# Interface swaps in a minibinder against a bacterial metal-dependent transcriptional regulator

The starting design is a helical minibinder of 80 residues, modelled against a bacterial metal-dependent transcriptional regulator. All structures and binding effects described here are computed predictions, not experimental measurements.

Target sequence: MEENSLTPAMEDYIETIYLLEEKNKVARVSEIGRSMKVRKASVVSAVSNLQKQNMIEHEKYGFITLTPFGRETAEKIYKKHKIILEFLESILKVEPERALEEACGIEHALSAGTVDKLSVFVKQFKTAPEKNETKNRKTKKNADTKKKTFK

Starting binder: SEAFRKLRRQRRLSRKLKAILNGENPAAVDAEMEEEEEQEDEDEYHDEDYVTYEEYERGKQLARNGSGPQADFARALLAQ

Here is the predicted structure of the unmutated complex.
């Protein structure tokens, strides 16, 4: 069972806030609303919810920053997103736009332990040398230098 | 709603800080905003009405290190 009991929606909000904070030092209601395609009132309600959970500090001057706890939480969620996205794009070769949509949909369903196993698999798959196929006699002359790279 | 009142308060504080940083009197902000707020929708959020991170940091530095009326204004405002 996960230690954080954030809903999928709240996970999306905190991840968005994290990315905006990394880019701009702070996050703003309008930026969050644009990124998540929601009304500003919804953003303010979500921020209040996250603030009650000690995830973010809401500064008086119209911008939002994460607490250390909130940043750690968001980093874990973002890491899950990146691992799932890399799996979809680079290993399964899903088109980038579709991979992004599917990664966002999947990341909330996977436990941290499952994502850890996926991370290991992704690393092993990407660093594995191209399989020695049955020795194909033709690869030596022309294409035995062809190593297939995984994406 | 409480979310809307919070946004209005933050905007008012931001406009006052901008006034201070521009060498203006922050007290005038209250009168300027009163009519605006009477007609305002709950979903109003105007990025230009809020300070940038740089402006906020400048305000903190002014309150910490400055002297004179603008520094006094900044110290009083940031204490709220």
């Amino acid at each position: 069972m996960e230690e954080n009991s954030l809903t999928p929606a709240m996970e999306d909000y905190i991840e968005t806030i994290y990315l905006l904070e990394e880019k701009n030092k702070v996050a703003r209601v309008s930026e969050i609303g644009r990124s998540m395609k929601v009304r500003k009132a919804s953003v303010v309600s979500a921020v209040s919810n996250l603030q009650k959970q000690n995830m973010i500090e809401h500064e008086k001057y119209g911008f939002i920053t994460l607490t250390p706890f909130g940043r750690e939480t968001a980093e874990k969620i973002y890491k899950k997103h990146k691992i799932i996205l890399e799996f979809l794009e680079s290993i399964l070769k899903v088109e980038p736009e579709r991979a992004l949509e599917e990664a966002c949909g999947i990341e909330h369903a996977l436990s941290a332990g499952t994502v850890d196993k996926l991370s290991v698999f992704v690393k092993q798959f990407k660093t594995a040398p191209e399989k020695n196929e049955t020795k194909n006699r033709k690869t030596k002359k022309n294409a035995d230098t062809k190593k297939k790279t995984f994406k | 709603s409480e979310a809307f009142r919070k946004l209005r308060r933050q905007r008012r504080l931001s406009r006052k800080l901008k006034a201070i940083l521009n060498g203006e009197n922050p007290a005038a902000v209250d009168a300027e905003m009163e009519e605006e707020e009477e007609q305002e929708d709950e979903d109003e959020y105007h990025d230009e009405d809020y300070v940038t991170y740089e402006e906020y940091e400048r305000g903190k530095q002014l309150a910490r290190n400055g002297s004179g009326p603008q520094a006094d204004f900044a110290r009083a405002l940031l204490a709220q």

The binder gathers around Y61, in a target loop, touching it with L13 and L17 from helix 1, Y56 from helix 3, and L77 and L78 from helix 4. A binder loop carrying D43, Y45, D47 and V51 extends the interface to target R28, S30, R39 and K40. Each design is made from, and compared with, the best so far, called the parent. All swaps are in the binder.

## 1. K6E + L17S

In helix 1, K6 grazes target Q51 and L17 rests against target Y61. With both swaps, predicted affinity decreases sharply. The model finds no reliable pose, so the charge reversal and the loss of hydrophobic bulk both remain possible causes.

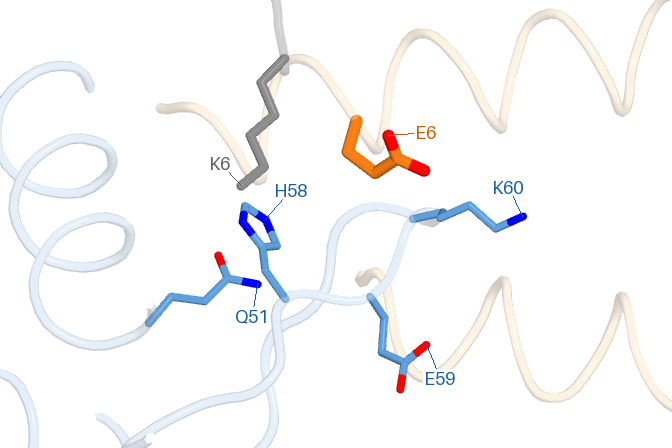
K6E overlaid on the parent's pose near target Q51, H58, E59 and K60, with the old side chain gray, the new one orange and target residues blue. These views use one predicted model apiece and draw its polar contacts as dashes; a bond that most other predictions lack is treated as absent in the text.

## 2. S14N + L78F

S14 in helix 1 hydrogen-bonds to the backbone of target Y61, and L78 in helix 4 lies against the same tyrosine. This design is predicted to bind much more tightly and becomes the parent. N14 keeps the hydrogen bond and adds another to target R28, while F78 touches target Y61 and bonds through its backbone to target K60. The longer amide and the aromatic ring may both help, though this design cannot separate them.

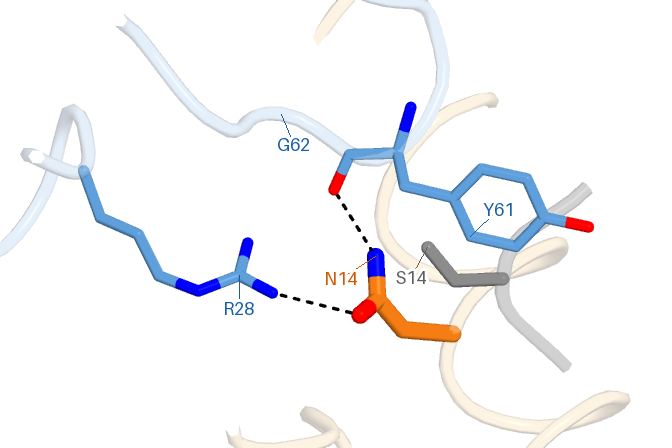
S14N beside target R28, Y61 and G62.

## 3. N14A + L77E

N14 bridges target R28 and Y61, and L77 in helix 4 leans on that tyrosine. The predicted effect is strongly negative, and no dependable pose emerges. Alanine cannot make the bridging bonds, and glutamate brings charge to a hydrophobic contact; either could be responsible.

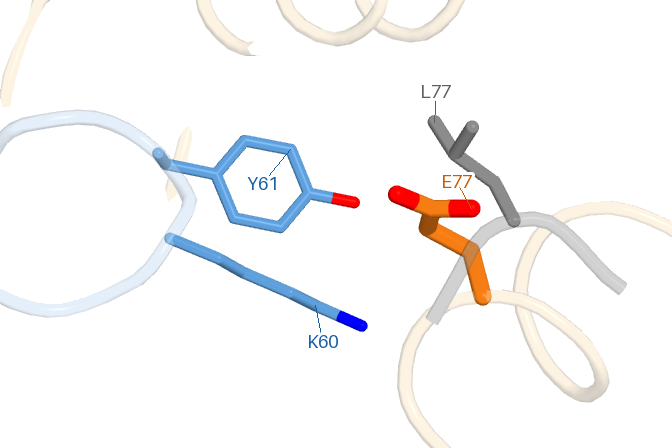
L77E overlaid on the parent's pose near target K60 and Y61.

## 4. V51Y + Q80D

Loop residues V51 and Q80 hydrogen-bond through their backbones to target R28 and K60, respectively. By the model, the variant is far less likely to bind. Its placement is uncertain, but a bulky ring or an extra terminal charge might disturb those backbone contacts.

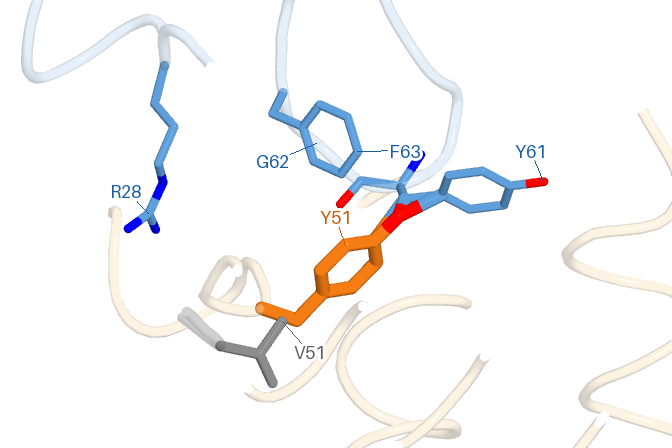
V51Y with target R28, Y61, G62 and F63.

## 5. Y50T

Y50, in the binder's central loop, lies against target R28. The swap is predicted to destabilize the complex greatly. T50 still touches the arginine, but binder D43 loses contacts with target R39 and K40. A broad ring probably supports the flat guanidinium group, and the surrounding binder loop, better than threonine can.

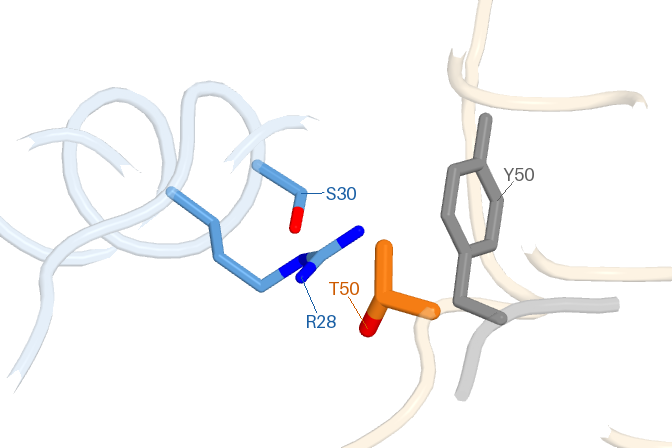
Y50T beside target R28 and S30.

## 6. A79L + Q80F

At the binder's C-terminus, A79 brushes target K60 and the backbone of Q80 bonds to it. Predicted affinity falls steeply, with no well-defined pose. Large hydrophobic groups may be poorly suited to the surroundings of this lysine.

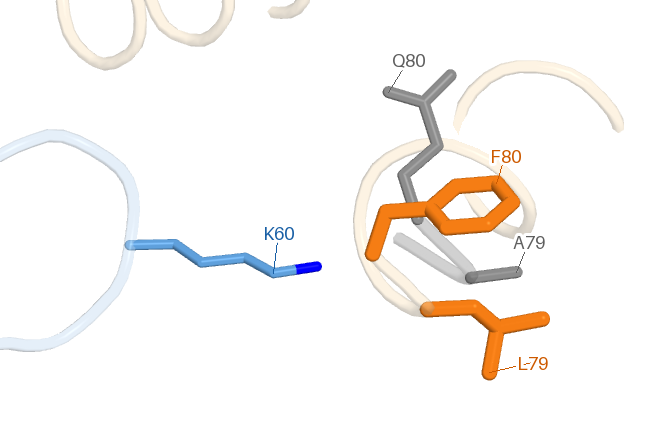
A79L + Q80F near target K60.

## 7. V51Y + Y56V

The backbone of V51 bonds to target R28, while Y56 in helix 3 sits against target Y61 and F63. The design is predicted to bind far more weakly, and the model cannot place it with confidence. Crowding at position 51 and lost aromatic packing at position 56 are both plausible explanations.

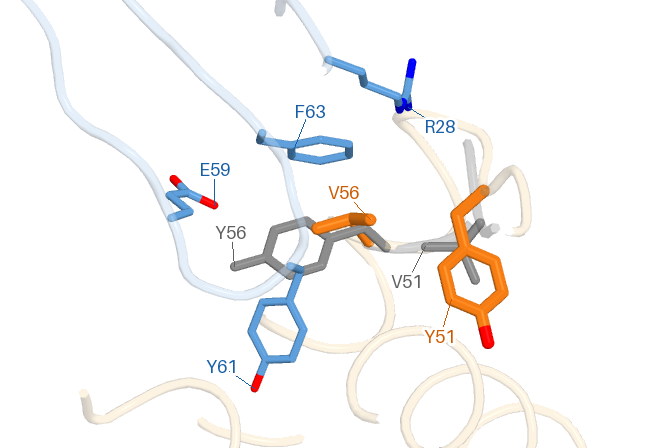
V51Y + Y56V with target R28, E59, Y61 and F63.

## 8. E36A

E36, in helix 2, makes no lasting contact with the target. Predicted affinity increases, and this design becomes the parent. A36 also stays clear of the interface, but binder K6 gains a hydrogen bond to the backbone of target H58, and binder Q10 settles against target H58 and Y61. Binder L7 and D43 lose contacts around target K40. Alanine may steady its helix, although no direct contact explains the gain.

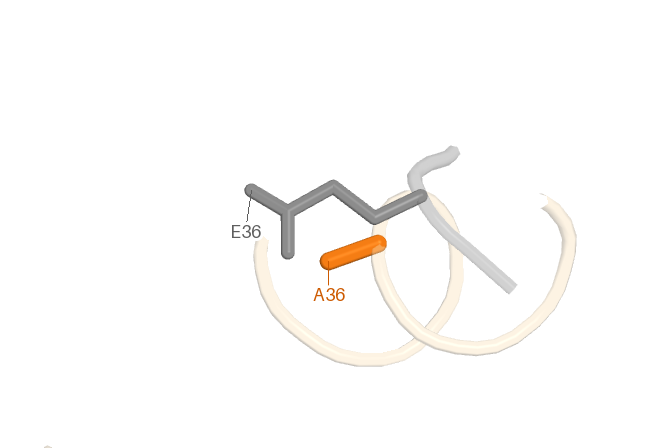
E36A, with no target residue close enough to be drawn.

## 9. L77M + Q80W

In this parent, L77 only skims target Y61, and Q80 retains its backbone bond to target K60. Together the swaps have a strongly negative predicted effect. M77 gains packing and a backbone hydrogen bond with target Y61, whereas W80 has no stable contact. Losing the terminal anchor may outweigh what methionine adds.

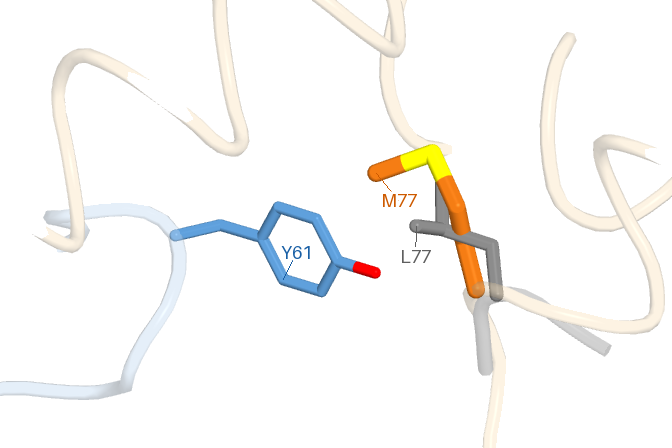
L77M beside target Y61.

## 10. L13M + E42D

L13 in helix 1 contacts target K60 and Y61, and loop residue E42 lightly touches target K40. The pair is predicted to destabilize the complex severely. D42 gains a backbone bond to target K40, but M13 keeps only the tyrosine contact, and binder N14 loses its bond to target R28. A looser fit of helix 1 may be the cause, though neither swap is isolated.

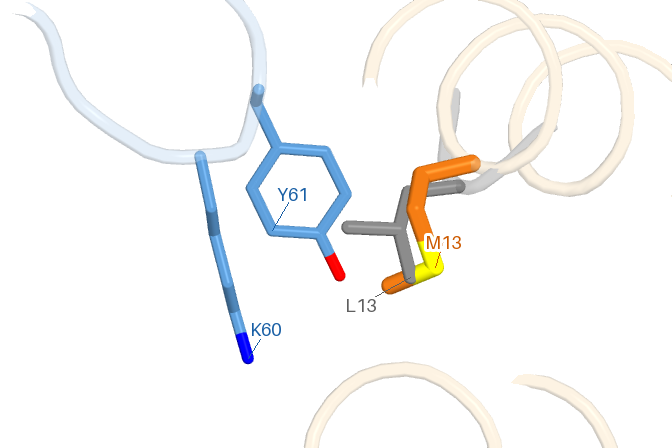
L13M beside target K60 and Y61.

## 11. F78L

F78 rests on target Y61, and this swap restores the starting leucine. Predicted affinity decreases greatly. L78 still reaches the tyrosine, but binder N14 loses its bond to target R28, and binder Y53 parts from target F63. Phenylalanine thus matters in its own right, perhaps because its ring holds the neighbouring contacts in register.

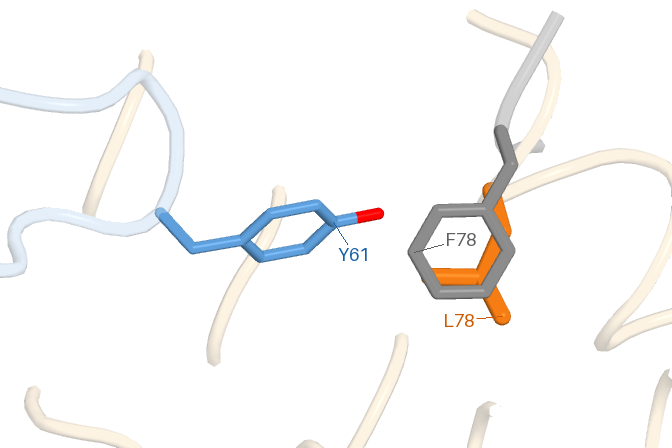
F78L beside target Y61.

## 12. N14S

N14, bonded to target R28 and the backbone of target Y61, returns to serine. The design is predicted to bind more weakly. S14 touches the tyrosine without making either bond, which suggests that serine is too short to span the gap.

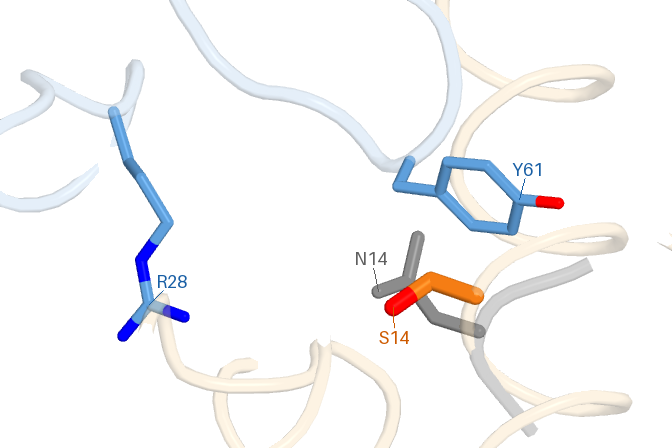
N14S with target R28 and Y61.

## 13. L17F

L17 in helix 1 now makes only glancing contact with target Y61. Phenylalanine leaves the design much less likely to bind, by the model. There is no trustworthy pose to explain this, but the ring may be too large for the space.

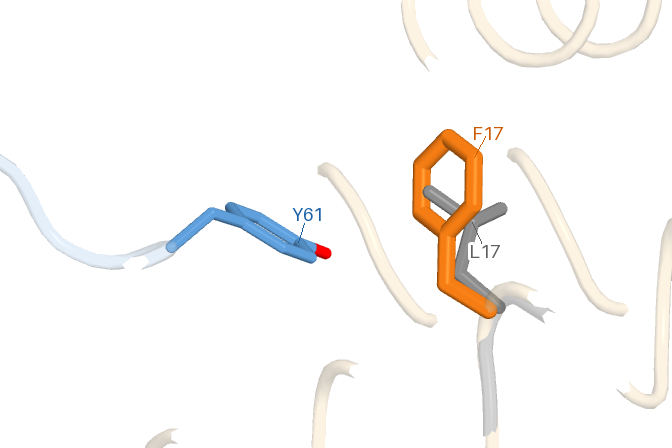
L17F overlaid on the parent's pose near target Y61.

## 14. N14V

Valine replaces the asparagine that links target R28 and Y61. The predicted loss of affinity is large. V14 lies against the tyrosine, while binder Y45 shifts from target R34 toward target G33, V38 and R39. Valine's side chain cannot hydrogen-bond, which, alongside the milder loss with serine, suggests a need for both polarity and reach.

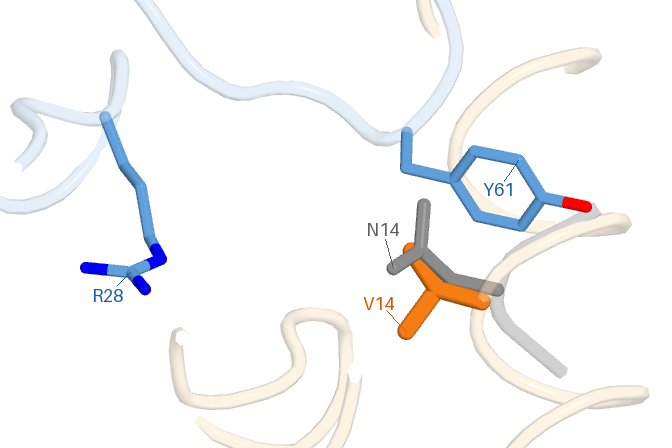
N14V with target R28 and Y61.

## 15. L17Y + E40H

L17 sits at the edge of target Y61, and loop residue E40 forms a salt bridge with target K40. Much weaker binding is predicted, and the pose is unresolved. Histidine removes the bridge's negative charge, and tyrosine may crowd position 17, as suspected for phenylalanine.

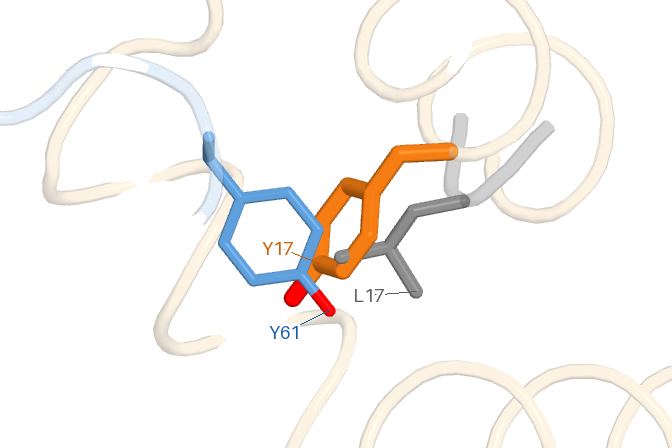
L17Y near target Y61.

## 16. V51A

V51 holds target R28 through a backbone hydrogen bond. Trimming it to alanine is predicted to destabilize the complex substantially. That bond survives, but binder K6 loses its hold on target H58, and binder N14 its bond to target R28, despite new contacts from binder L7 and Q10. Valine's branched side chain may help position the loop relative to helix 1.

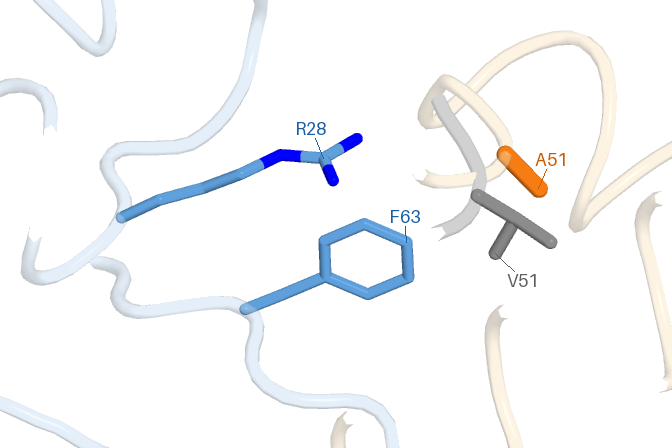
V51A beside target R28 and F63.

## What the target wants from a binder

The best is design 8, which carries S14N + E36A + L78F and is predicted to bind far more tightly than the start, with a confidently modelled interface.

Final binder: SEAFRKLRRQRRLNRKLKAILNGENPAAVDAEMEEAEEQEDEDEYHDEDYVTYEEYERGKQLARNGSGPQADFARALFAQ

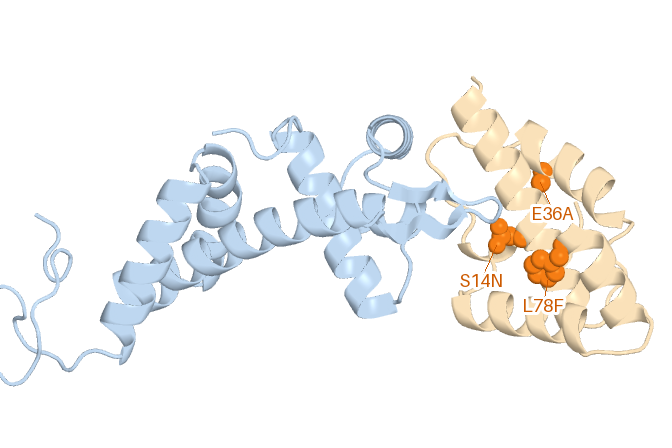
The final complex, with the target pale blue, the binder pale orange and the side chains that differ from the start as orange spheres.

The predictions favor a binder that surrounds target Y61 with nonpolar and aromatic groups while also engaging target R28. Single swaps support phenylalanine at binder position 78, a bridging asparagine at 14, tyrosine at 50, medium-sized aliphatic residues at 17 and 51, and alanine at 36, away from the interface. Binder L13, E40, Y56, L77 and Q80 also appear worth keeping, although the evidence comes only from paired swaps.

The predictions disfavor aromatic rings at position 17, smaller side chains at 50, 51 or 78, and short or nonpolar ones at 14. Less certainly, they also disfavor tyrosine at 51 and bulky hydrophobic groups at the C-terminus.